A nanobody against a GNAT family acetyltransferase from Bacillales

The surface that our nanobody covered was built largely from beta strands and a neighbouring loop, with several acidic side chains lying among a few hydrophobic ones. It belonged to a GNAT family acetyltransferase from Bacillales, and the sequence used may represent just one domain. The structures and outcomes we will look at were all computed from predicted interfaces, and none was measured.

The target sequence was: MEFEFTKLEDEEFAFRNMKDDEVLAEISWTMLGDVMAVEHTFVSPTLRGQGVAKKLLDRAADYAREHDYKMEPICSYVVTAFERYDEYKDIKA

The starting nanobody was: QVQLVETGGGLVQAGGSLRLSCAASGRTFSDLFIAWFRQAPGTEREFVALILNGGFIHYADSVKGRFVISRDNDKNMAYLQMNSLKSEDTAIYYCGAVEPSEIIRILSPRSYKYWGQGTQVTVSS

This is the structural model for those sequences.
Amino acid sequence: MEFEFTKLEDEEFAFRNMKDDEVLAEISWTMLGDVMAVEHTFVSPTLRGQGVAKKLLDRAADYAREHDYKMEPICSYVVTAFERYDEYKDIKA
Amino acid sequence: QVQLVETGGGLVQAGGSLRLSCAASGRTFSDLFIAWFRQAPGTEREFVALILNGGFIHYADSVKGRFVISRDNDKNMAYLQMNSLKSEDTAIYYCGAVEPSEIIRILSPRSYKYWGQGTQVTVSS
């Protein structure tokens, strides 16, 4: 599954999976200096059961590592994931 | 359900310092994101500083290095230490708060649900 990097608004960015003009999956964040404040995670019901939310988070985490950013979890999915999995400790702000 | 009251504003000469306080009642501060915004006459509220419930802090570029935000969850207090004040810092300062699940855009005043009535800071040259 591929995710497109998108600028949404001033200092706000996302990774998205699109079908035509419809957003099927999204993780979005605001940049606070070198920290990604991860504010939103969305997965369409049509994609449920495929681990898409984790794939979104992993793509954002790789982006953070590529740019020497840290991530501050805001949305409930990412808060829970950072508590559940140890693999994000290197990028936790 | 959360009431916020800002104190500590006043008149100060440029180069001086003030410490603003934000007191909460009605519920515990510890689960809330806290931010300071300010509003000069004829302008919209603009972001100054934030502190998240986990302790992460971010400042607007215009105040970075001069202002220090902090919180004391045991006392339900947040603070803004303002140093090296400039005339451009003259504004009404507002304390805003919100549950993390309610955030849409963390730097936007629209994301903050609870507000105090503000405290005036006037910096004279």

Residues were numbered sequentially along each chain, without an antibody numbering scheme. Every replacement was in the nanobody, and the contact partners named for its residues were always on the target. Each variant was made from, and compared with, the best design up to that point, which we will call the parent sequence.

1. We began in CDR2 with p.Leu50Phe, p.Phe56Arg and p.His58Tyr. Leu50 had no steady partner, Phe56 lay against the target's Leu32, Val35 and Glu72, and His58 touched Leu32. The variant was expected to be a weaker binder and was set aside. Phe50 reached Leu32, and Tyr58 met Leu32 and Val35. Arg56 formed a salt bridge with Glu72 and a hydrogen bond to the Ala93 backbone, but left both hydrophobic partners, perhaps a poor exchange for the aromatic ring.

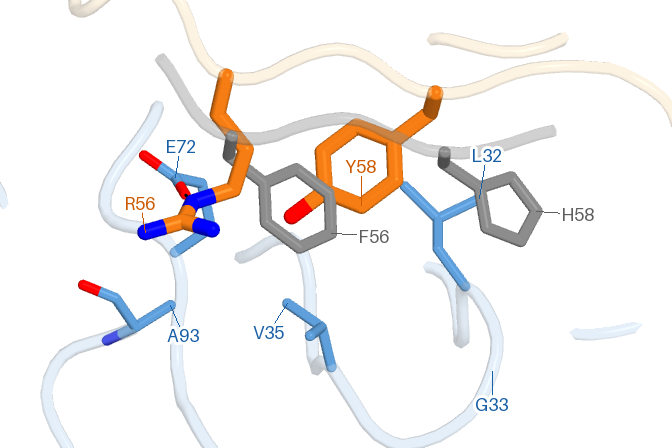
The p.Phe56Arg and p.His58Tyr replacements are shown with target Leu32, Val35, Glu72 and Ala93, with old side chains in gray, new ones in orange and target residues in blue. Dashes in these pictures mark polar contacts in a single prediction; a bond that most other predictions lack is treated as absent in the text.

2. Next came p.Leu52Ile and p.Ile106Leu, each a swap between isomers. Leu52 rested on Glu72, while Ile106, in CDR3, touched Thr30, Leu32 and Glu39 and made a backbone hydrogen bond to Glu39. The prediction was a weaker binder, so the parent sequence stayed. Ile52 still met Glu72, but Leu106, though it held on to Glu39, traded Thr30 and Leu32 for Ile74. The nanobody's Ile103 and Leu107 also lost contacts, suggesting that moving one branch point could unsettle the loop.

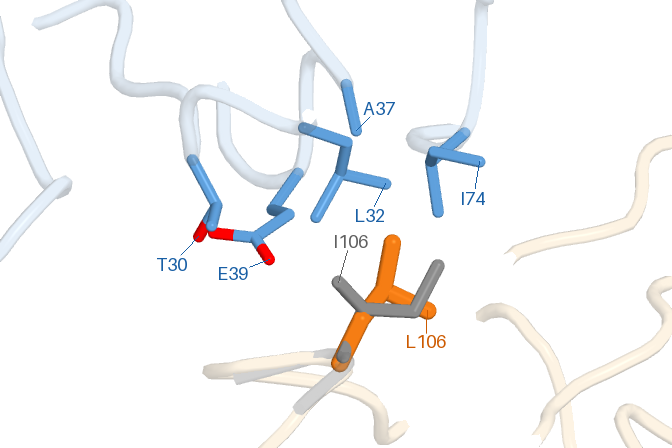
Here p.Ile106Leu is seen with target Thr30, Leu32, Glu39 and Ile74.

3. This variant combined p.Leu52His, p.His58Tyr and p.Arg105Tyr. Leu52 touched Glu72, His58 touched Leu32, and Arg105 made salt bridges with Glu9 and Glu12. It was expected to bind about as well as the parent sequence, which we kept. His52 hydrogen-bonded to Glu72, Tyr58 stayed on Leu32, and Tyr105 spread over Glu9, Glu11, Glu12 and Thr30. The nanobody's Arg110 took up a salt bridge with Glu9, while its Ile103 and Ile106 lost contacts, so gains and losses may have cancelled.

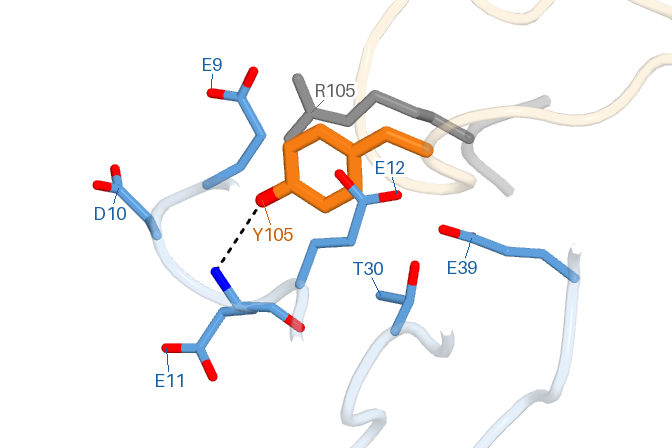
The view shows p.Arg105Tyr with target Glu9, Glu11, Glu12 and Thr30.

4. Then came p.Leu52Pro, p.Phe56Val and p.Arg105Phe. These replaced the leucine on Glu72, the ring on Leu32, Val35 and Glu72, and the arginine paired with Glu9 and Glu12. A much weaker binder was expected, and the variant was dropped. The complex could not be modelled reliably, leaving no contacts to interpret. A constrained backbone, a smaller hydrophobic side chain and a lost charge were all possible causes.

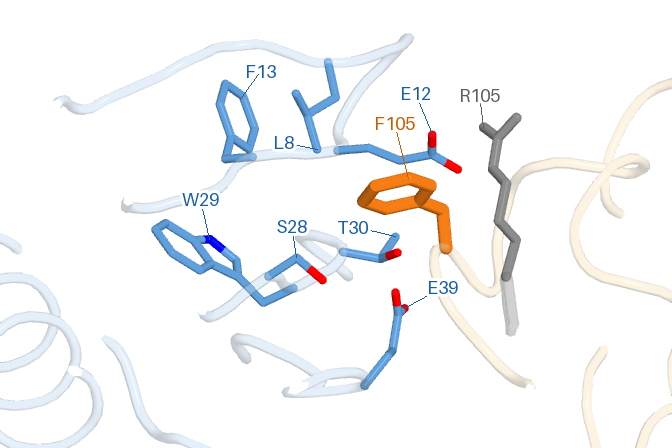
The p.Arg105Phe replacement appears with target Glu12, Phe13, Thr30 and Glu39.

5. Two CDR3 neighbours changed in p.Ile104Arg and p.Arg105Asn. Ile104 only grazed Glu39, and Arg105 bridged to Glu9 and Glu12. This variant was expected to be a stronger binder and became the parent sequence. Arg104 formed salt bridges with Glu12 and Glu26 and leaned on His40, while Asn105 touched Glu12 and hydrogen-bonded to the Asp10 backbone. Moving the charge by one residue plausibly put an underused position to work on this acidic surface, although the two replacements were not separated.

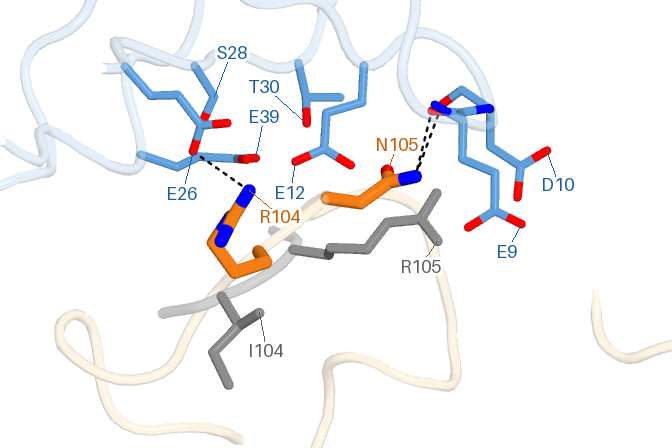
Both p.Ile104Arg and p.Arg105Asn are drawn with target Glu9, Asp10, Glu12 and Glu26.

6. Back in CDR2, p.Gly54Ser altered a residue that had no lasting contact. The models pointed to a stronger binder, and we carried the serine forward. Ser54 hydrogen-bonded to Glu72, although the bond from the nanobody's Asn105 to Asp10 disappeared. A small hydroxyl suits a nearby carboxylate, and this added bond was the likely source of the gain.

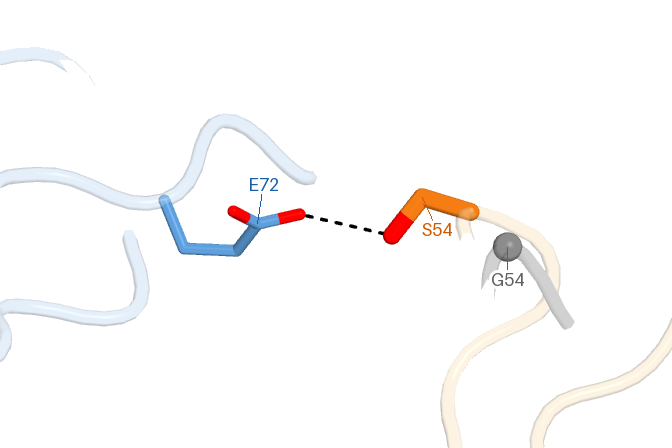
The close-up shows p.Gly54Ser beside target Glu72.

7. With p.Phe56His and p.Ile106Asn, two hydrophobic residues became polar. Phe56 had covered Leu32, Val35 and Glu72, and Ile106 had lain against Thr30 and Leu32, its backbone bonded to Glu39. We expected a weaker binder from the resulting model and kept the parent sequence. His56 held only Val35, while Asn106 retained its contacts and added a hydrogen bond to Glu39. That bond probably could not repay the loss of nonpolar surface around the target's Leu32.

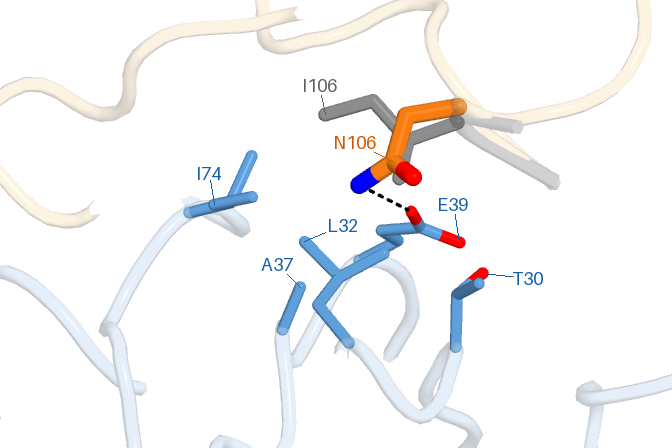
Here p.Ile106Asn is shown with target Thr30, Leu32 and Glu39.

8. The next pair, both in CDR3, was p.Ile103Val and p.Lys113Ser. Ile103 by now rested on Glu39, and Lys113 had no consistent partner. Together they gave what was expected to be a stronger binder, and both were adopted. Val103 still touched Glu39 and Ser113 remained off the interface, so local contacts did not explain the gain. The loop may have settled differently, since the nanobody's Asn105 regained its bond to Asp10 and its Arg110 paired with Glu9.

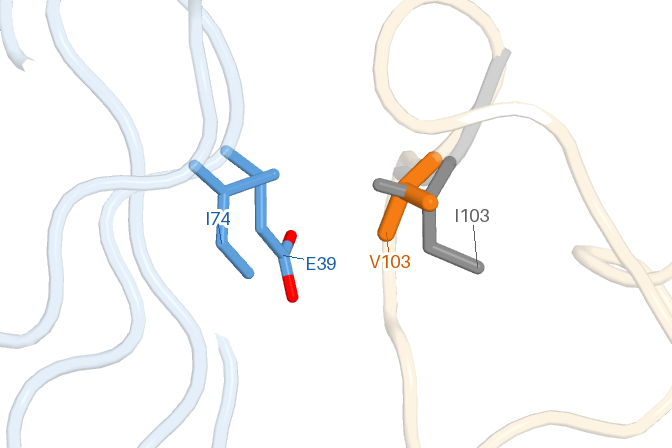
The p.Ile103Val replacement is pictured with target Glu39 and Ile74.

9. Here p.His58Tyr was tested alone, at a CDR2 position that touched Leu32. Expected binding was essentially unchanged, and the histidine stayed. Tyr58 contacted Leu32 and the target's Gly33, hydrogen-bonding to the glycine's backbone. The longer side chain evidently fitted, but an extra hydrogen bond did not automatically bring a predicted benefit.

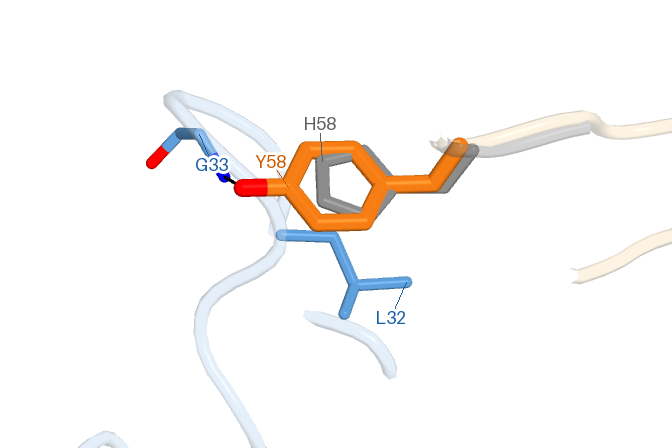
This view shows p.His58Tyr with target Leu32 and Gly33.

10. CDR3 then received p.Asn105Tyr, p.Leu107Gln and p.Arg110His. Asn105 had touched Glu12 and bonded to Asp10 and Glu39, Leu107 had spanned Glu11, Thr30 and Leu32, and Arg110 had paired with Glu9. The variant was expected to be a far weaker binder and went no further. Tyr105 kept the backbone bond to Glu39 but lost the bond to Asp10, Gln107 retained only Leu32, and His110 had no stable partner. Polar and hydrophobic interactions went together, and the losses probably added up.

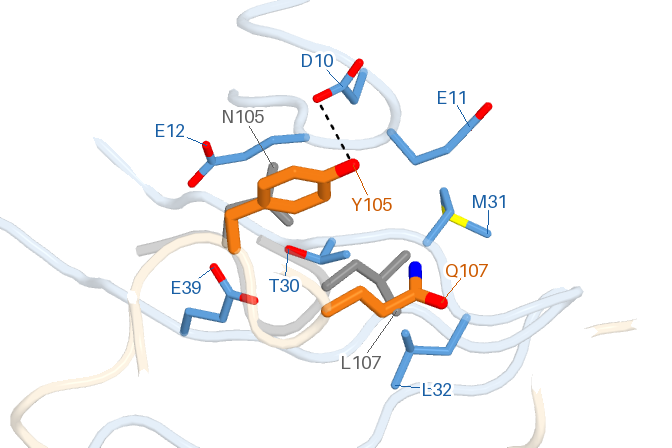
The p.Asn105Tyr and p.Leu107Gln replacements appear with target Asp10, Glu11, Glu12, Thr30 and Leu32.

11. The single replacement p.Leu107Met changed the side chain lying across Glu11, Thr30 and Leu32. A weaker binder was predicted, so leucine remained. Met107 touched only Leu32, just as glutamine had. Since methionine is also hydrophobic, the likely lesson concerned shape: branched leucine covered this spot better than either flexible, unbranched side chain.

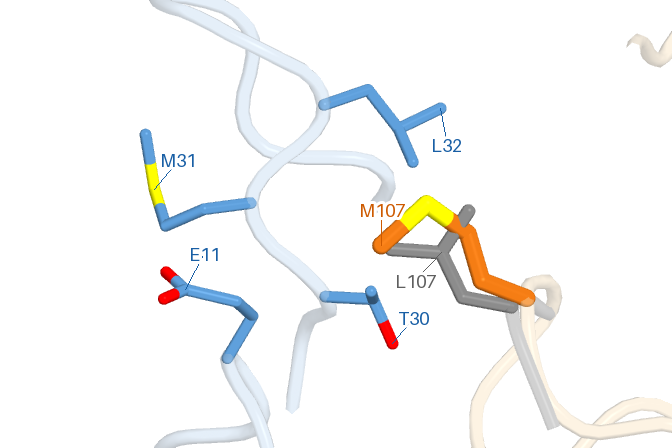
Here p.Leu107Met is drawn with target Glu11, Thr30 and Leu32.

12. We turned to CDR1 with p.Phe33Arg, accompanied by p.His58Tyr. The nanobody's Phe33 sat against Ile74, and His58 against Leu32. This combination was expected to be a weaker binder and was not kept. Arg33 hardly reached Ile74, and Tyr58 touched Leu32 without bonding to the target's Gly33. Because the tyrosine alone had been neutral, suspicion fell on the arginine, a charge with no acidic partner beside a hydrophobic residue.

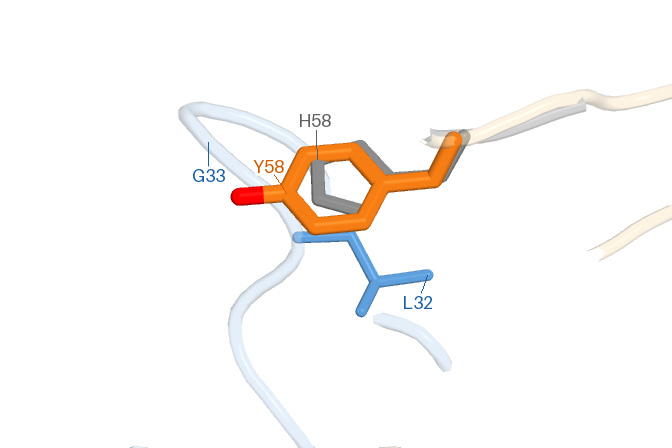
The close-up shows p.His58Tyr near target Leu32 and Gly33.

13. Another variant joined p.Phe33Ile, p.Asn53Pro and p.His58Tyr. Phe33 again started on Ile74 and His58 on Leu32, while Asn53, in CDR2, had no regular contact. The result was expected to be a stronger binder, and all three entered the parent sequence. Tyr58 touched Leu32 and bonded to the backbone of the target's Gly33, but it had done so alone without benefit. Ile33 only brushed Ile74, and Pro53 had no steady partner. Proline may have stiffened CDR2, but the contacts left the gain unexplained.

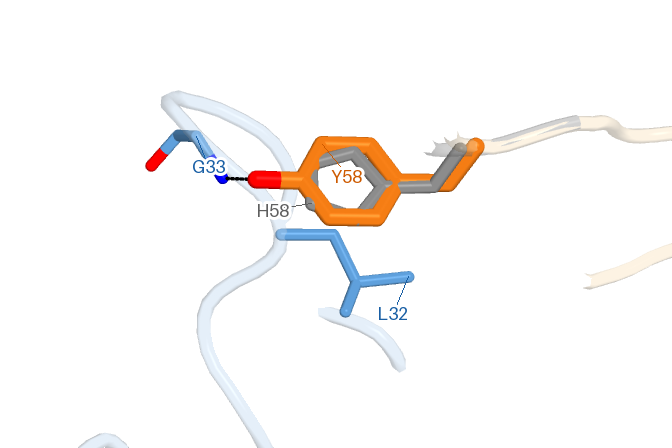
The p.His58Tyr replacement is seen alongside target Leu32 and Gly33.

14. In CDR3 came p.Val103His and p.Arg104Ser. Val103 touched Glu39, and Arg104 at this stage lay against His40 and hydrogen-bonded to it. The expectation was a weaker binder, which left the parent sequence in place. His103 met Glu39 and Ile74, but short Ser104 only skimmed Thr30 and Glu39. The nanobody's Asn105 and Ile106 both lost their backbone bonds to Glu39, suggesting that the loop had slipped from its seat.

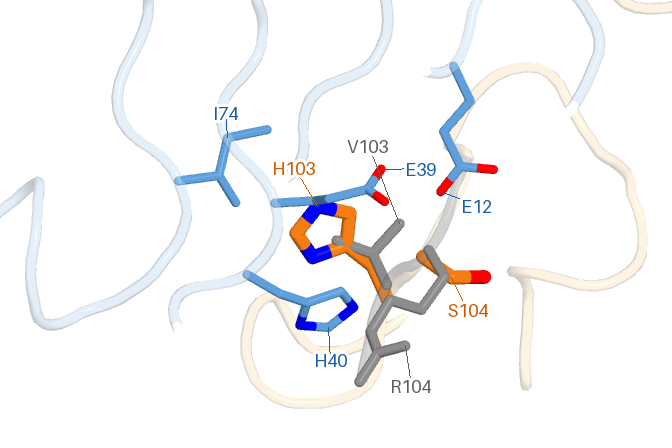
Both p.Val103His and p.Arg104Ser are shown with target Glu12, Glu39, His40 and Ile74.

15. Next were p.Phe56Tyr, p.Val103Ile and p.Asn105Val. Phe56 now touched Val35 and Glu72, Val103 touched Glu39, and Asn105 contacted Glu12 and bonded to Asp10 and Glu39. This variant was expected to be a weaker binder, and we left it behind. Tyr56 and Ile103 kept the same partners, but Val105, having no amide side chain, lost the bond to Asp10. The nanobody's Ile106 also left Leu32 and its Leu107 left Glu11, so a looser CDR3 fit was a plausible cause.

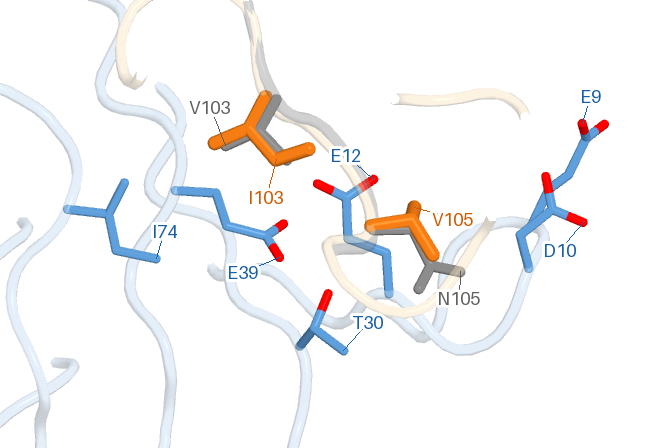
The view shows p.Asn105Val and p.Val103Ile with target Asp10, Glu12 and Glu39.

16. The pair p.Ile33Thr and p.Leu50Arg changed residues in CDR1 and CDR2 that made only glancing contact with Ile74 and Leu32, respectively. The variant was expected to be a much weaker binder and was discarded. No dependable binding arrangement emerged, so contacts offered no explanation. One possibility was that a bulky charge fitted poorly beside the target's Leu32.

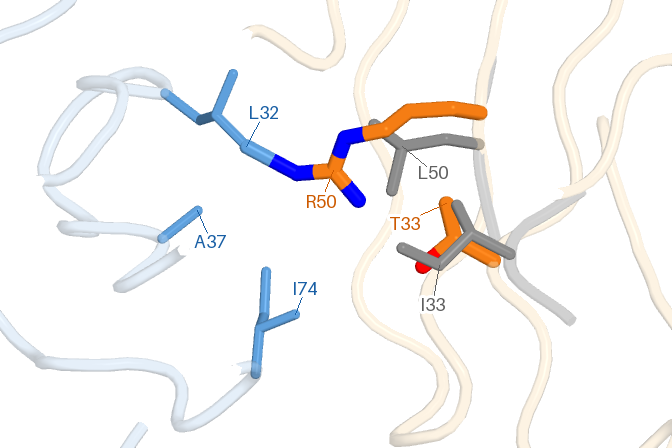
Here p.Leu50Arg and p.Ile33Thr appear with target Leu32, Ala37 and Ile74.

17. With p.Pro53Asn and p.Ile106Met, one position reverted and another gained a flexible side chain. Pro53 had no steady contact, while Ile106 touched Thr30 and Leu32 and bonded through its backbone to Glu39. The models indicated a weaker binder, and the parent sequence stood. Asn53 found no partner. Met106 kept Thr30 and Leu32 and reached Ala37, but its backbone bond moved from Glu39 to Thr30, and the nanobody's Val103 left Glu39. Either that shift or the loss of proline could have been responsible.

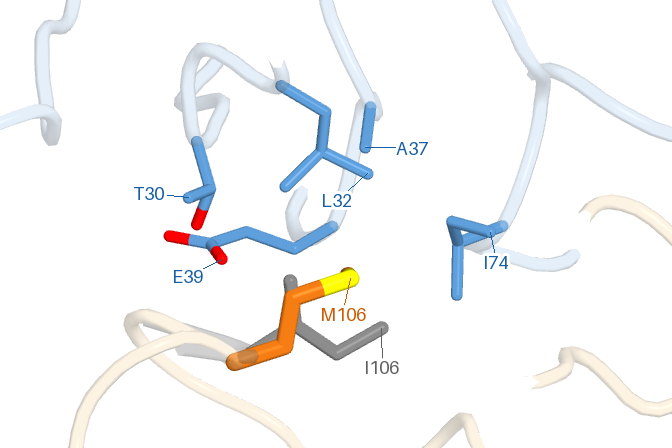
The p.Ile106Met replacement is drawn with target Thr30, Leu32, Ala37 and Glu39.

The best design overall was therefore variant 13, which carried p.Phe33Ile, p.Asn53Pro, p.Gly54Ser, p.His58Tyr, p.Ile103Val, p.Ile104Arg, p.Arg105Asn and p.Lys113Ser. It was expected to be a far stronger binder than the starting nanobody, and its interface was predicted with confidence.

Its sequence was: QVQLVETGGGLVQAGGSLRLSCAASGRTFSDLIIAWFRQAPGTEREFVALILPSGFIYYADSVKGRFVISRDNDKNMAYLQMNSLKSEDTAIYYCGAVEPSEVRNILSPRSYSYWGQGTQVTVSS

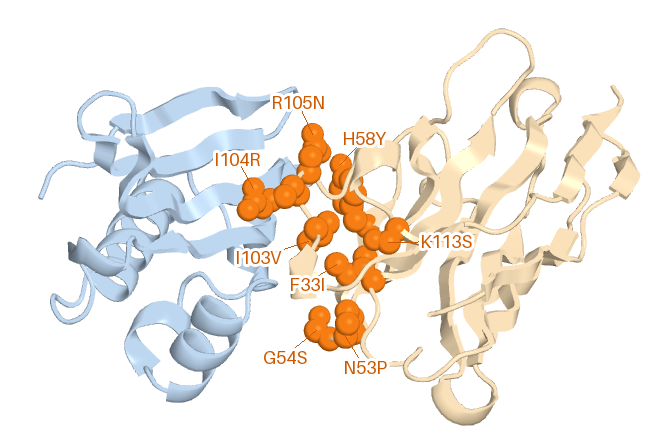
The whole final complex is shown with the target in pale blue, the binder in pale orange and the side chains that differ from the start as orange spheres.

So what did this target want from a binder? In CDR3, the predictions favored a compact valine at 103 against the target's Glu39, a long basic residue at 104 near His40 and the acidic side chains, and an amide at 105 for the Asp10 backbone. They favored branched hydrophobic residues, Ile106 and Leu107, over the target's Thr30 and Leu32, with backbone bonds from binder positions 105 and 106 to Glu39. In CDR2, they favored Leu52 against Glu72 and Ile74, a small hydroxyl at 54 for Glu72, and Phe56 against Val35 and Glu72. Tyr58 fitted over the target's Leu32 and Gly33, though it was neutral alone.

The predictions argued against arginine at binder positions 33, 50 and 56, near the hydrophobic residues, and against reshaping 106 or 107 or loosening the backbone bonds to Glu39. The evidence was clearest for Ser54 and Leu107, which were tested singly, while most other preferences were inferred from combined replacements. Overall, the models favored hydrogen-bond donors and positive charge where they could reach a partner, and closely fitting nonpolar side chains around the target's Leu32.